Substitutions in a nanobody modelled against TnpV

The target is the TnpV protein from Negativicutes, possibly a single domain of it: MNSKTNIDVETKYFGGMASIRRQYLKEVKPELWKELVESGEAAAYLERFEEEYSEKFSRMENRMLEKEGILGHPAPGMDWYTWMTRCTQIHEQVREILSAEIQS

The starting binder is a nanobody, numbered sequentially along its chain: QVKLQQSGGGLVQPGGSLRLSCAASESISSAYMVGWYRQAPGNQRELVATINSDGYINYADSVKGRFTISRDNAKNTVYLQMNNLEPGDTAVYYCNLLLRSFVSGFSNYWGQGTQVTVSS

Predicted complex (target, then binder):
């Protein structure tokens, strides 16, 4: 969504990945953030960012889960707790990779 | 906090049918996975049927061809149609909602359980 209105882009929630991106821009690339705010494009930027990275997150994590044969179900002989623990470990790996990318 | 309310269990003769329902207090349209598990006394909870976020459905081998999972996103409800029931299907059935987010990871919710008893 492309918006030219004065939305409070400092406080509105655009999503978890957009929140990380916004904080990174404010701390590390303040001139780019200033340009996005002054042009009125910050809201649309963050919305598009969240949408694109949500898709990337899902694809990457699902691919890693599929490689271990646990996407959507435990592997043969795997109990529920072991399955959820392994899924969580994979999630943390994906989060680490994408958080580094979001903050670059 | 998501709440899951189950209904539809009971006592049935072998060969009979039951339909289980599980209504969520919030939207399930973006759930990572929704599904049904069951647990007989003295056993671990085992997967029966699941629908993942891509719409892919997985069934335990023991129920394939007899059970059908479905969902109605407008009603935030997941269903399990159980046909040709056998005594080995006797268990407490639990619905499960698994949410996934980038920041929080996996959030797991279980229904209260409903008893299904198949006896001659």
């Amino acid at each position: 969504m492309n918006s030219k209105t004065n939305i409070d882009v400092e406080t509105k929630y655009f999503g978890g990945m957009a929140s990380i991106r916004r904080q990174y821009l404010k701390e590390v690339k303040p001139e780019l953030w200033k340009e996005l705010v002054e042009s009125g494009e910050a809201a649309a930027y963050l919305e598009r960012f969240e949408e694109e990275y949500s898709e990337k997150f899902s694809r990457m994590e699902n691919r890693m889960l599929e490689k271990e044969g646990i996407l959507g179900h435990p592997a043969p002989g795997m109990d529920w707790y072991t399955w959820m623990t392994r899924c969580t470990q994979i999630h943390e790996q994906v989060r680490e990779i994408l958080s580094a990318e979001i903050q670059s | 906090q998501v709440k899951l309310q189950q209904s539809g269990g009971g006592l049935v003769q072998p060969g009979g049918s039951l339909r289980l329902s599980c209504a969520a207090s919030e939207s399930i349209s973006s759930a990572y996975m929704v599904g049904w598990y069951r647990q007989a006394p003295g056993n671990q909870r085992e997967l029966v049927a699941t629908i993942n976020s891509d719409g892919y459905i997985n069934y335990a081998d023991s129920v394939k061809g007899r059970f059908t999972i479905s969902r109605d996103n407008a009603k935030n409800t997941v269903y399990l149609q159980m046909n040709n029931l056998e005594p080995g299907d006797t268990a407490v059935y639990y619905c499960n909602l698994l949410l996934r987010s980038f920041v929080s990871g996996f959030s797991n919710y279980w229904g209260q359980g409903t008893q299904v008893t198949v006896s001659s």

All structures and outcomes described here come from computation, and none rests on an experimental measurement.

The first mutant, S101W, is predicted to destabilize the complex severely. Ser101 lies in the binder's CDR3 loop, where its backbone hydrogen-bonds to target His91. With tryptophan there, the nanobody cannot be placed reliably on the target. A backbone held this close to a helix may leave too little room for an indole ring. The starting design remains the template, the best design so far and the one on which the next mutant is built.

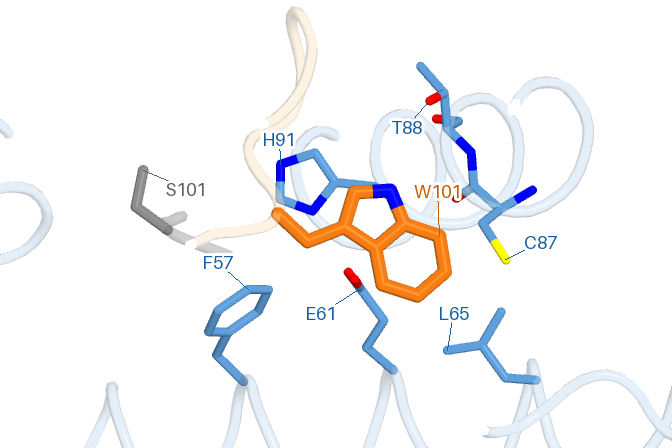
S101W laid onto the earlier pose near target Glu61, Cys87 and His91, with the old side chain gray, the new one orange and target residues blue. Here and below, any dashes link polar atoms that lie close in one sampled model; a bond that most other predictions lack is treated as absent in the text.

Y56S+N108D ranks better than the template. Binder position 56, in CDR2, makes no lasting contact with the target as either tyrosine or serine. In CDR3, Asp108 rests against target Trp80 just as Asn108 did, with a similar shape but a negative charge. The contacts do not explain the gain, and neither substitution can be credited alone. Both enter the template.

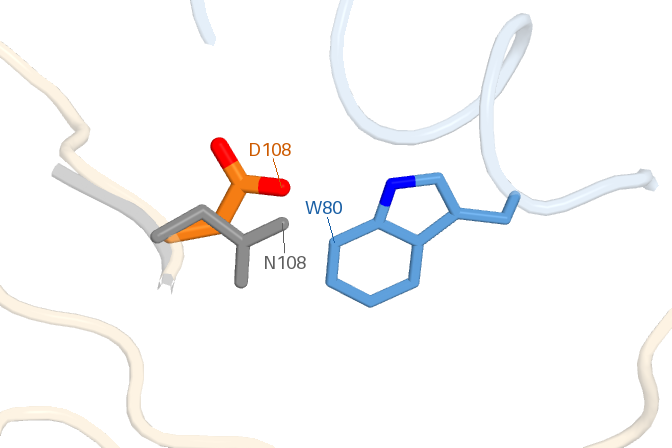
N108D beside target Trp80.

The mutant N58F+L98Y ranks much worse. In CDR2, Phe58 keeps the asparagine's contact with target His73 and adds Pro74. In CDR3, however, binder Leu98 lay against target Trp83 and Met84, and Tyr98 retains only Met84. The binder's framework Arg45 now reaches target Trp80, while hydrogen bonds from binder Arg100 to target Asn62 and from the binder's Phe102 backbone to target His91 disappear. The bulky tyrosine may be shifting the nanobody, although the paired change leaves the cause uncertain.

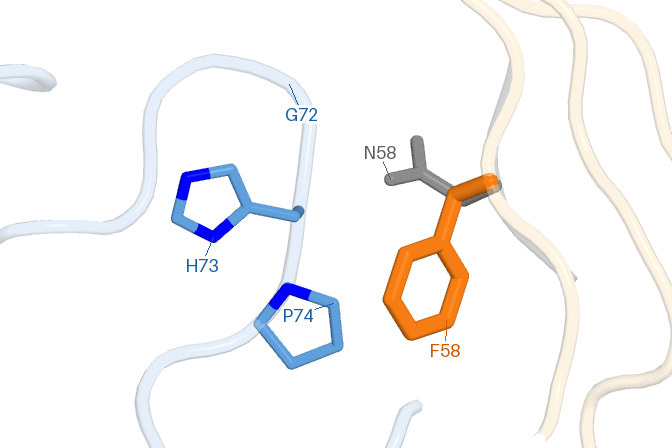
N58F near target Gly72, His73 and Pro74, with the old binder laid onto the new pose.

N52D is predicted to be strongly destabilizing. In the template, Asn52 of CDR2 sits against target Gly72; the mutant has no dependable placement on the target. Aspartate is almost the same size as asparagine, so charge or hydrogen bonding is the likelier explanation. A carboxylate is costly to shield from water and cannot donate a hydrogen bond to a nearby backbone carbonyl.

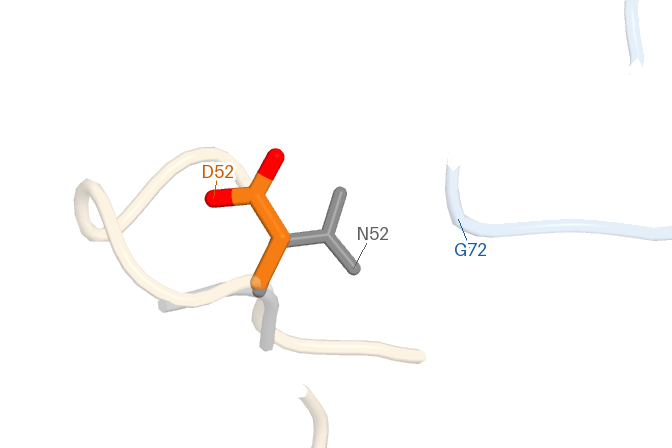
N52D laid onto the earlier pose beside target Gly72.

Y32R+S101T+F102Y also ranks far below the template. Binder Tyr32, in CDR1, touched target Leu71, and the backbones of Ser101 and Phe102 both hydrogen-bonded to target His91. The Phe102 ring occupied a largely hydrophobic pocket formed by target Met17, Ile20, Phe57, Arg95, Leu98 and Ile102. No convincing complex emerges for the mutant. A charge beside leucine, a branch at position 101 or a hydroxyl in the pocket could each be responsible.

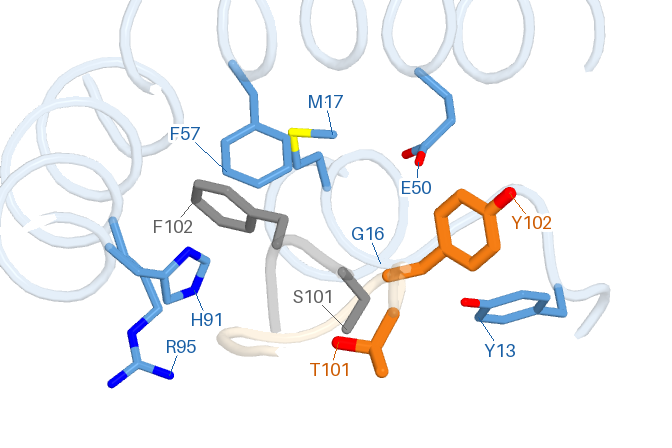
F102Y and S101T laid onto the earlier pose among target Met17, Phe57, His91 and Arg95.

A large destabilization is predicted for F102L+G105P. Leucine keeps binder position 102 hydrophobic but offers less surface than the ring that filled the pocket. Gly105 only grazed target His91, yet replacing it with proline restricts the CDR3 backbone. The mutant's orientation on the target is too uncertain to show which effect matters more.

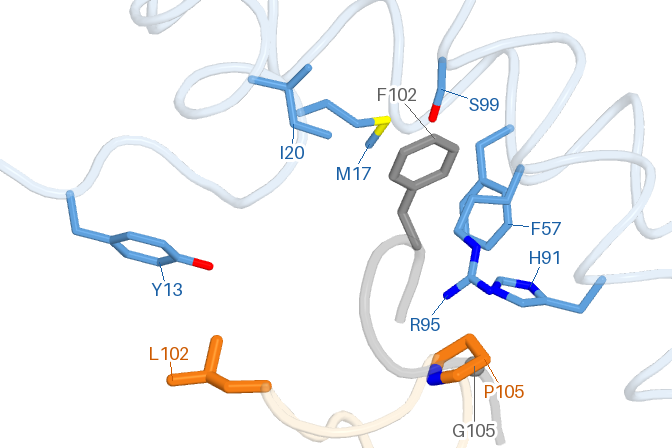
F102L and G105P laid onto the earlier pose near target Met17, Ile20, Phe57 and His91.

With M33L+F106L, the design ranks much worse. Leu33 in CDR1 preserves the methionine's contact with target Trp83. In CDR3, Phe106 lay against target Met84 and Cys87, whereas Leu106 trades Met84 for His91. Some packing appears elsewhere, but binder Phe102 loses its backbone hydrogen bond to target His91. A smaller side chain at 106 may support the loop less well, though a contribution from M33L cannot be excluded.

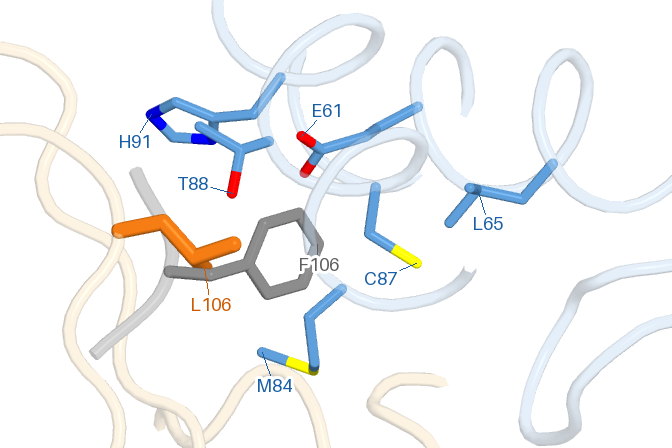
F106L among target Met84, Cys87 and His91.

The single substitution F106Y is predicted to stabilize the complex. Tyr106 keeps the ring's contacts with target Met84 and Cys87, extends them to Thr88 and His91, and forms a hydrogen bond to Glu61. Tyrosine appears to suit this site because its ring can lie along one target helix while its hydroxyl reaches a carboxylate on another. The substitution joins the template.

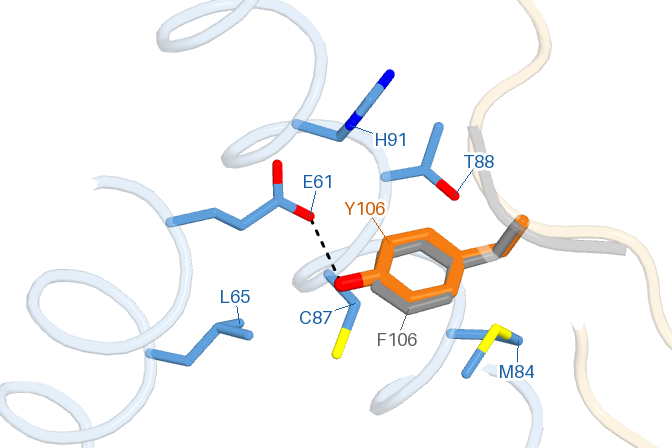
F106Y with target Glu61, Met84, Cys87, Thr88 and His91.

N58Y+R100D+G105A ranks far worse. Binder Asn58 and Gly105 made only marginal contact, with target His73 and His91 respectively. Arg100 did much more, lying against target Phe57 and Glu61, forming a salt bridge with Glu61 and hydrogen-bonding to Asn62. The mutant settles into no trustworthy arrangement. Putting a negative charge beside Glu61 is the most plausible cause, but the other substitutions may contribute.

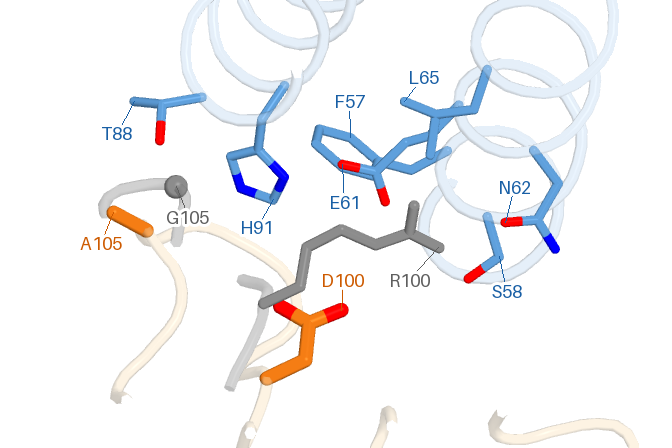
R100D and G105A near target Phe57, Glu61, Asn62 and His91.

Y32F+N58F+L98V ranks better than the template. Binder Tyr32 only brushed the target, whereas Phe32 settles against Leu65, Gly72 and Trp83, and Phe58 makes firmer contact with target His73 than asparagine did. Binder Val98 gives up target Trp83 but keeps Met84. Nearby, binder Met33 gains contact with target Gly72, and binder Asn96 hydrogen-bonds to target Trp80. The gain cannot be assigned to one substitution, but the presence of N58F here points to L98Y as the likelier problem in N58F+L98Y. All three are carried forward.

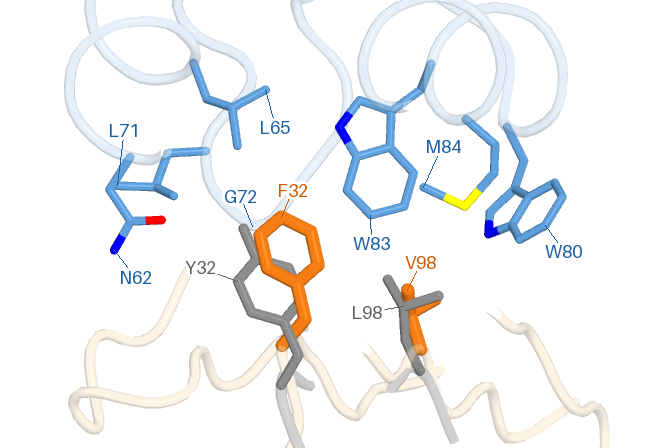
Y32F and L98V near target Leu65, Gly72, Trp83 and Met84.

On its own, R100S is predicted to destabilize the complex greatly. Serine scarcely reaches target Glu61 and His91, so the salt bridge, the hydrogen bond to Asn62 and the packing on Phe57 all vanish. Binder Val103 also loses its backbone hydrogen bond to target Arg95. Since serine introduces no repelling charge, the result suggests that arginine's length and positive charge are valuable in themselves.

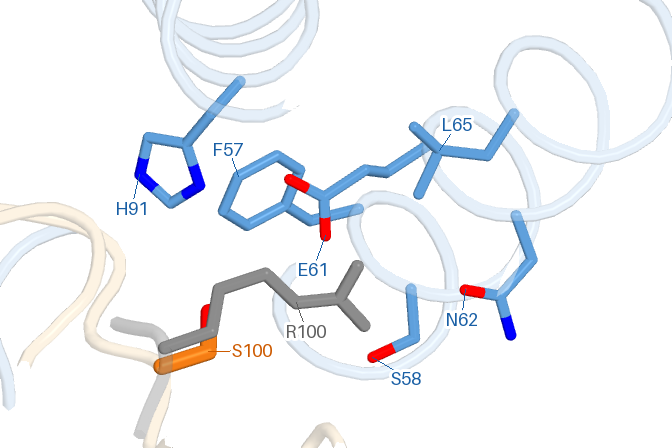
R100S facing target Phe57, Glu61 and Asn62.

F32H+F58Y leaves the ranking essentially unchanged. His32 only skims target Asn62, Leu65, Leu71 and Gly72, in place of the closer packing of Phe32. Tyr58 meets target His73 as phenylalanine did, and binder Val98 picks up target Trp83, which may offer some compensation. Close packing by position 32 therefore seems dispensable in this setting. The template keeps both phenylalanines.

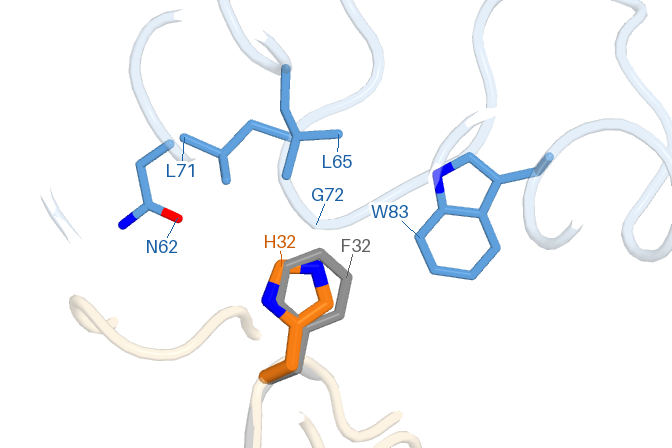
F32H near target Leu65, Leu71, Gly72 and Trp83.

F102E+Y106F falls far behind the template. Glu102 abandons the hydrophobic pocket contacts, hydrogen-bonding instead to target Tyr13, the Gly16 backbone and, through its own backbone, Arg95. It also comes close to the like charge of target Glu50. Phe106 loses the hydrogen bond to target Glu61 and the contact with His91, and binder Ser101 no longer bonds to His91. The new polar contacts apparently cannot repay these losses, though part of the decline probably comes from undoing F106Y.

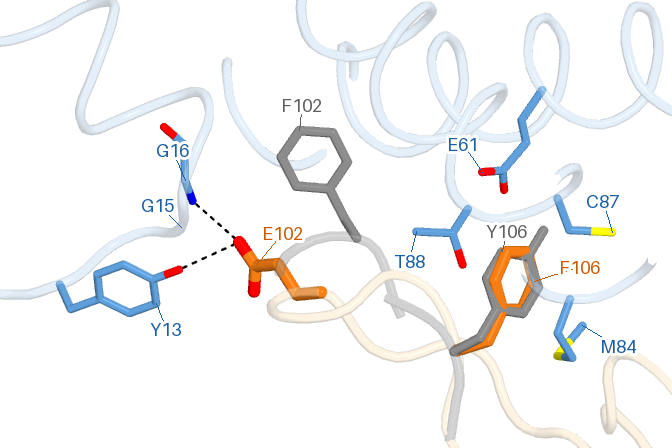
F102E and Y106F near target Tyr13, Gly16, Glu61 and Met84, with the old binder laid onto the new pose.

D108S has little predicted effect on stability. Serine touches target Trp80 as aspartate and asparagine did, so this CDR3 position seems to accept various small polar residues. The result also argues that negative charge is not needed here and leaves the gain from Y56S+N108D unexplained. Asp108 stays in the template.

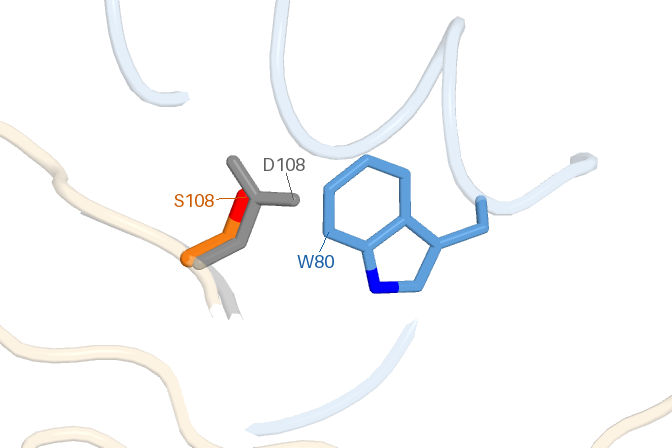
D108S beside target Trp80.

G105P alone ranks worse. Like glycine, proline makes only slight contact with target His91, but the backbone hydrogen bonds around it rearrange. Binder Val103 loses its bond to target Arg95, while binder Phe102 gains one to Arg95 and Ser104 gains one to His91. Binder Met33 also parts from target Gly72. Glycine probably matters here for the loop shape it permits.

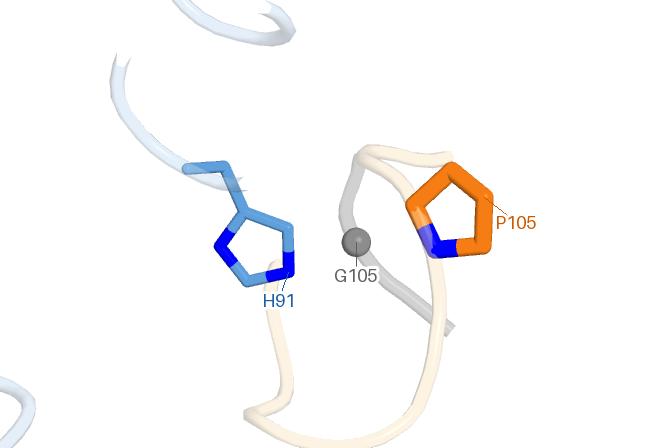
G105P beside target His91.

For F102M+Y106V, the prediction is a much less stable complex. Met102 still contacts target Met17, Phe57 and Arg95, but no longer Ile20, Leu98 or Ile102, and its backbone bond to His91 is gone. Val106 touches target Met84, Thr88 and His91 but loses Cys87 and cannot hydrogen-bond to Glu61. Hydrophobic character alone thus seems insufficient to replace these rings, although their separate contributions are unresolved.

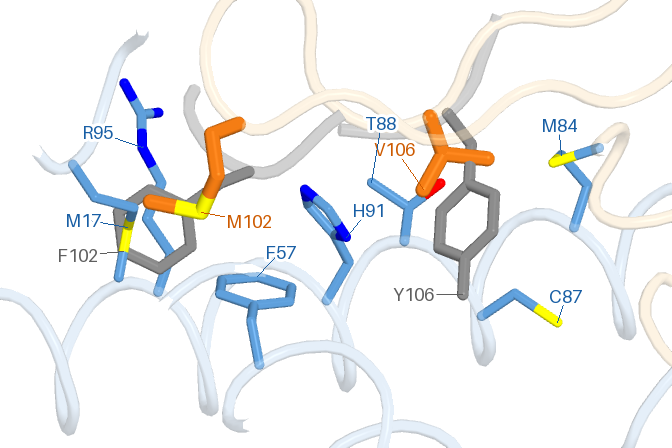
F102M and Y106V among target Met17, Phe57, Met84, His91 and Arg95.

F58Y by itself ranks about level with the template. Either ring lies against target His73, and the added hydroxyl finds no new partner on the target. This suggests that F32H was also close to neutral when the two were combined. Phe58 is retained.

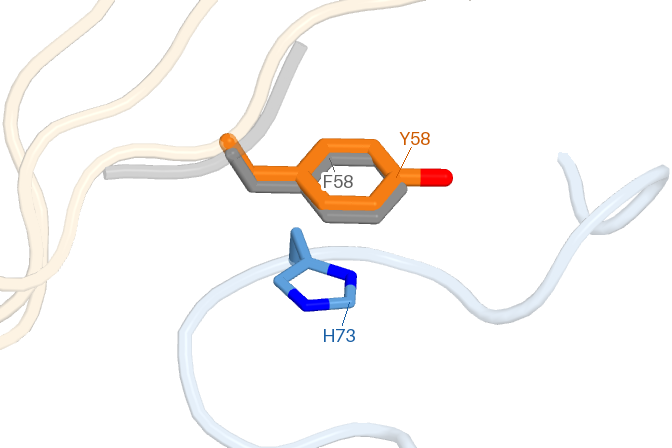
F58Y against target His73.

The best design overall carries Y32F+Y56S+N58F+L98V+F106Y+N108D. It ranks far better than the starting nanobody, and its interface is predicted with confidence.

Its sequence is: QVKLQQSGGGLVQPGGSLRLSCAASESISSAFMVGWYRQAPGNQRELVATINSDGSIFYADSVKGRFTISRDNAKNTVYLQMNNLEPGDTAVYYCNLVLRSFVSGYSDYWGQGTQVTVSS

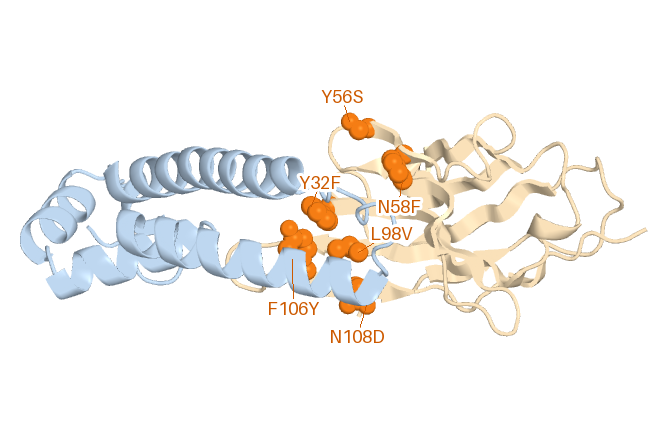
The whole final complex, with the target pale blue, the binder pale orange and the side chains that differ from the start shown as orange spheres.

The predictions favor a binder whose CDR3 carries the interface. At position 100 they favor arginine, which pairs with target Glu61 and reaches Asn62. At 106 they favor tyrosine, which lies along target Met84, Cys87, Thr88 and His91 while also bonding to Glu61. Phenylalanine at 102 fills the pocket around target Met17, Ile20 and Phe57; every mutant that replaces it ranks far worse, though each also carries other substitutions. Serine at 101 and glycine at 105 appear to let the loop backbone meet target His91 and Arg95.

Around this core, the models favor a neutral asparagine at binder position 52 and a modest hydrophobic residue at 98, with Tyr37, Asn96 and Trp110 gathered around target Trp80. There is more latitude at 32 (phenylalanine or histidine), 58 (phenylalanine or tyrosine) and 108 (aspartate or serine). The predictions disfavor tryptophan at 101, aspartate at 52, proline at 105 and loss of the arginine at 100. With less certainty, they also disfavor tyrosine at 98 and non-aromatic residues at 102 and 106.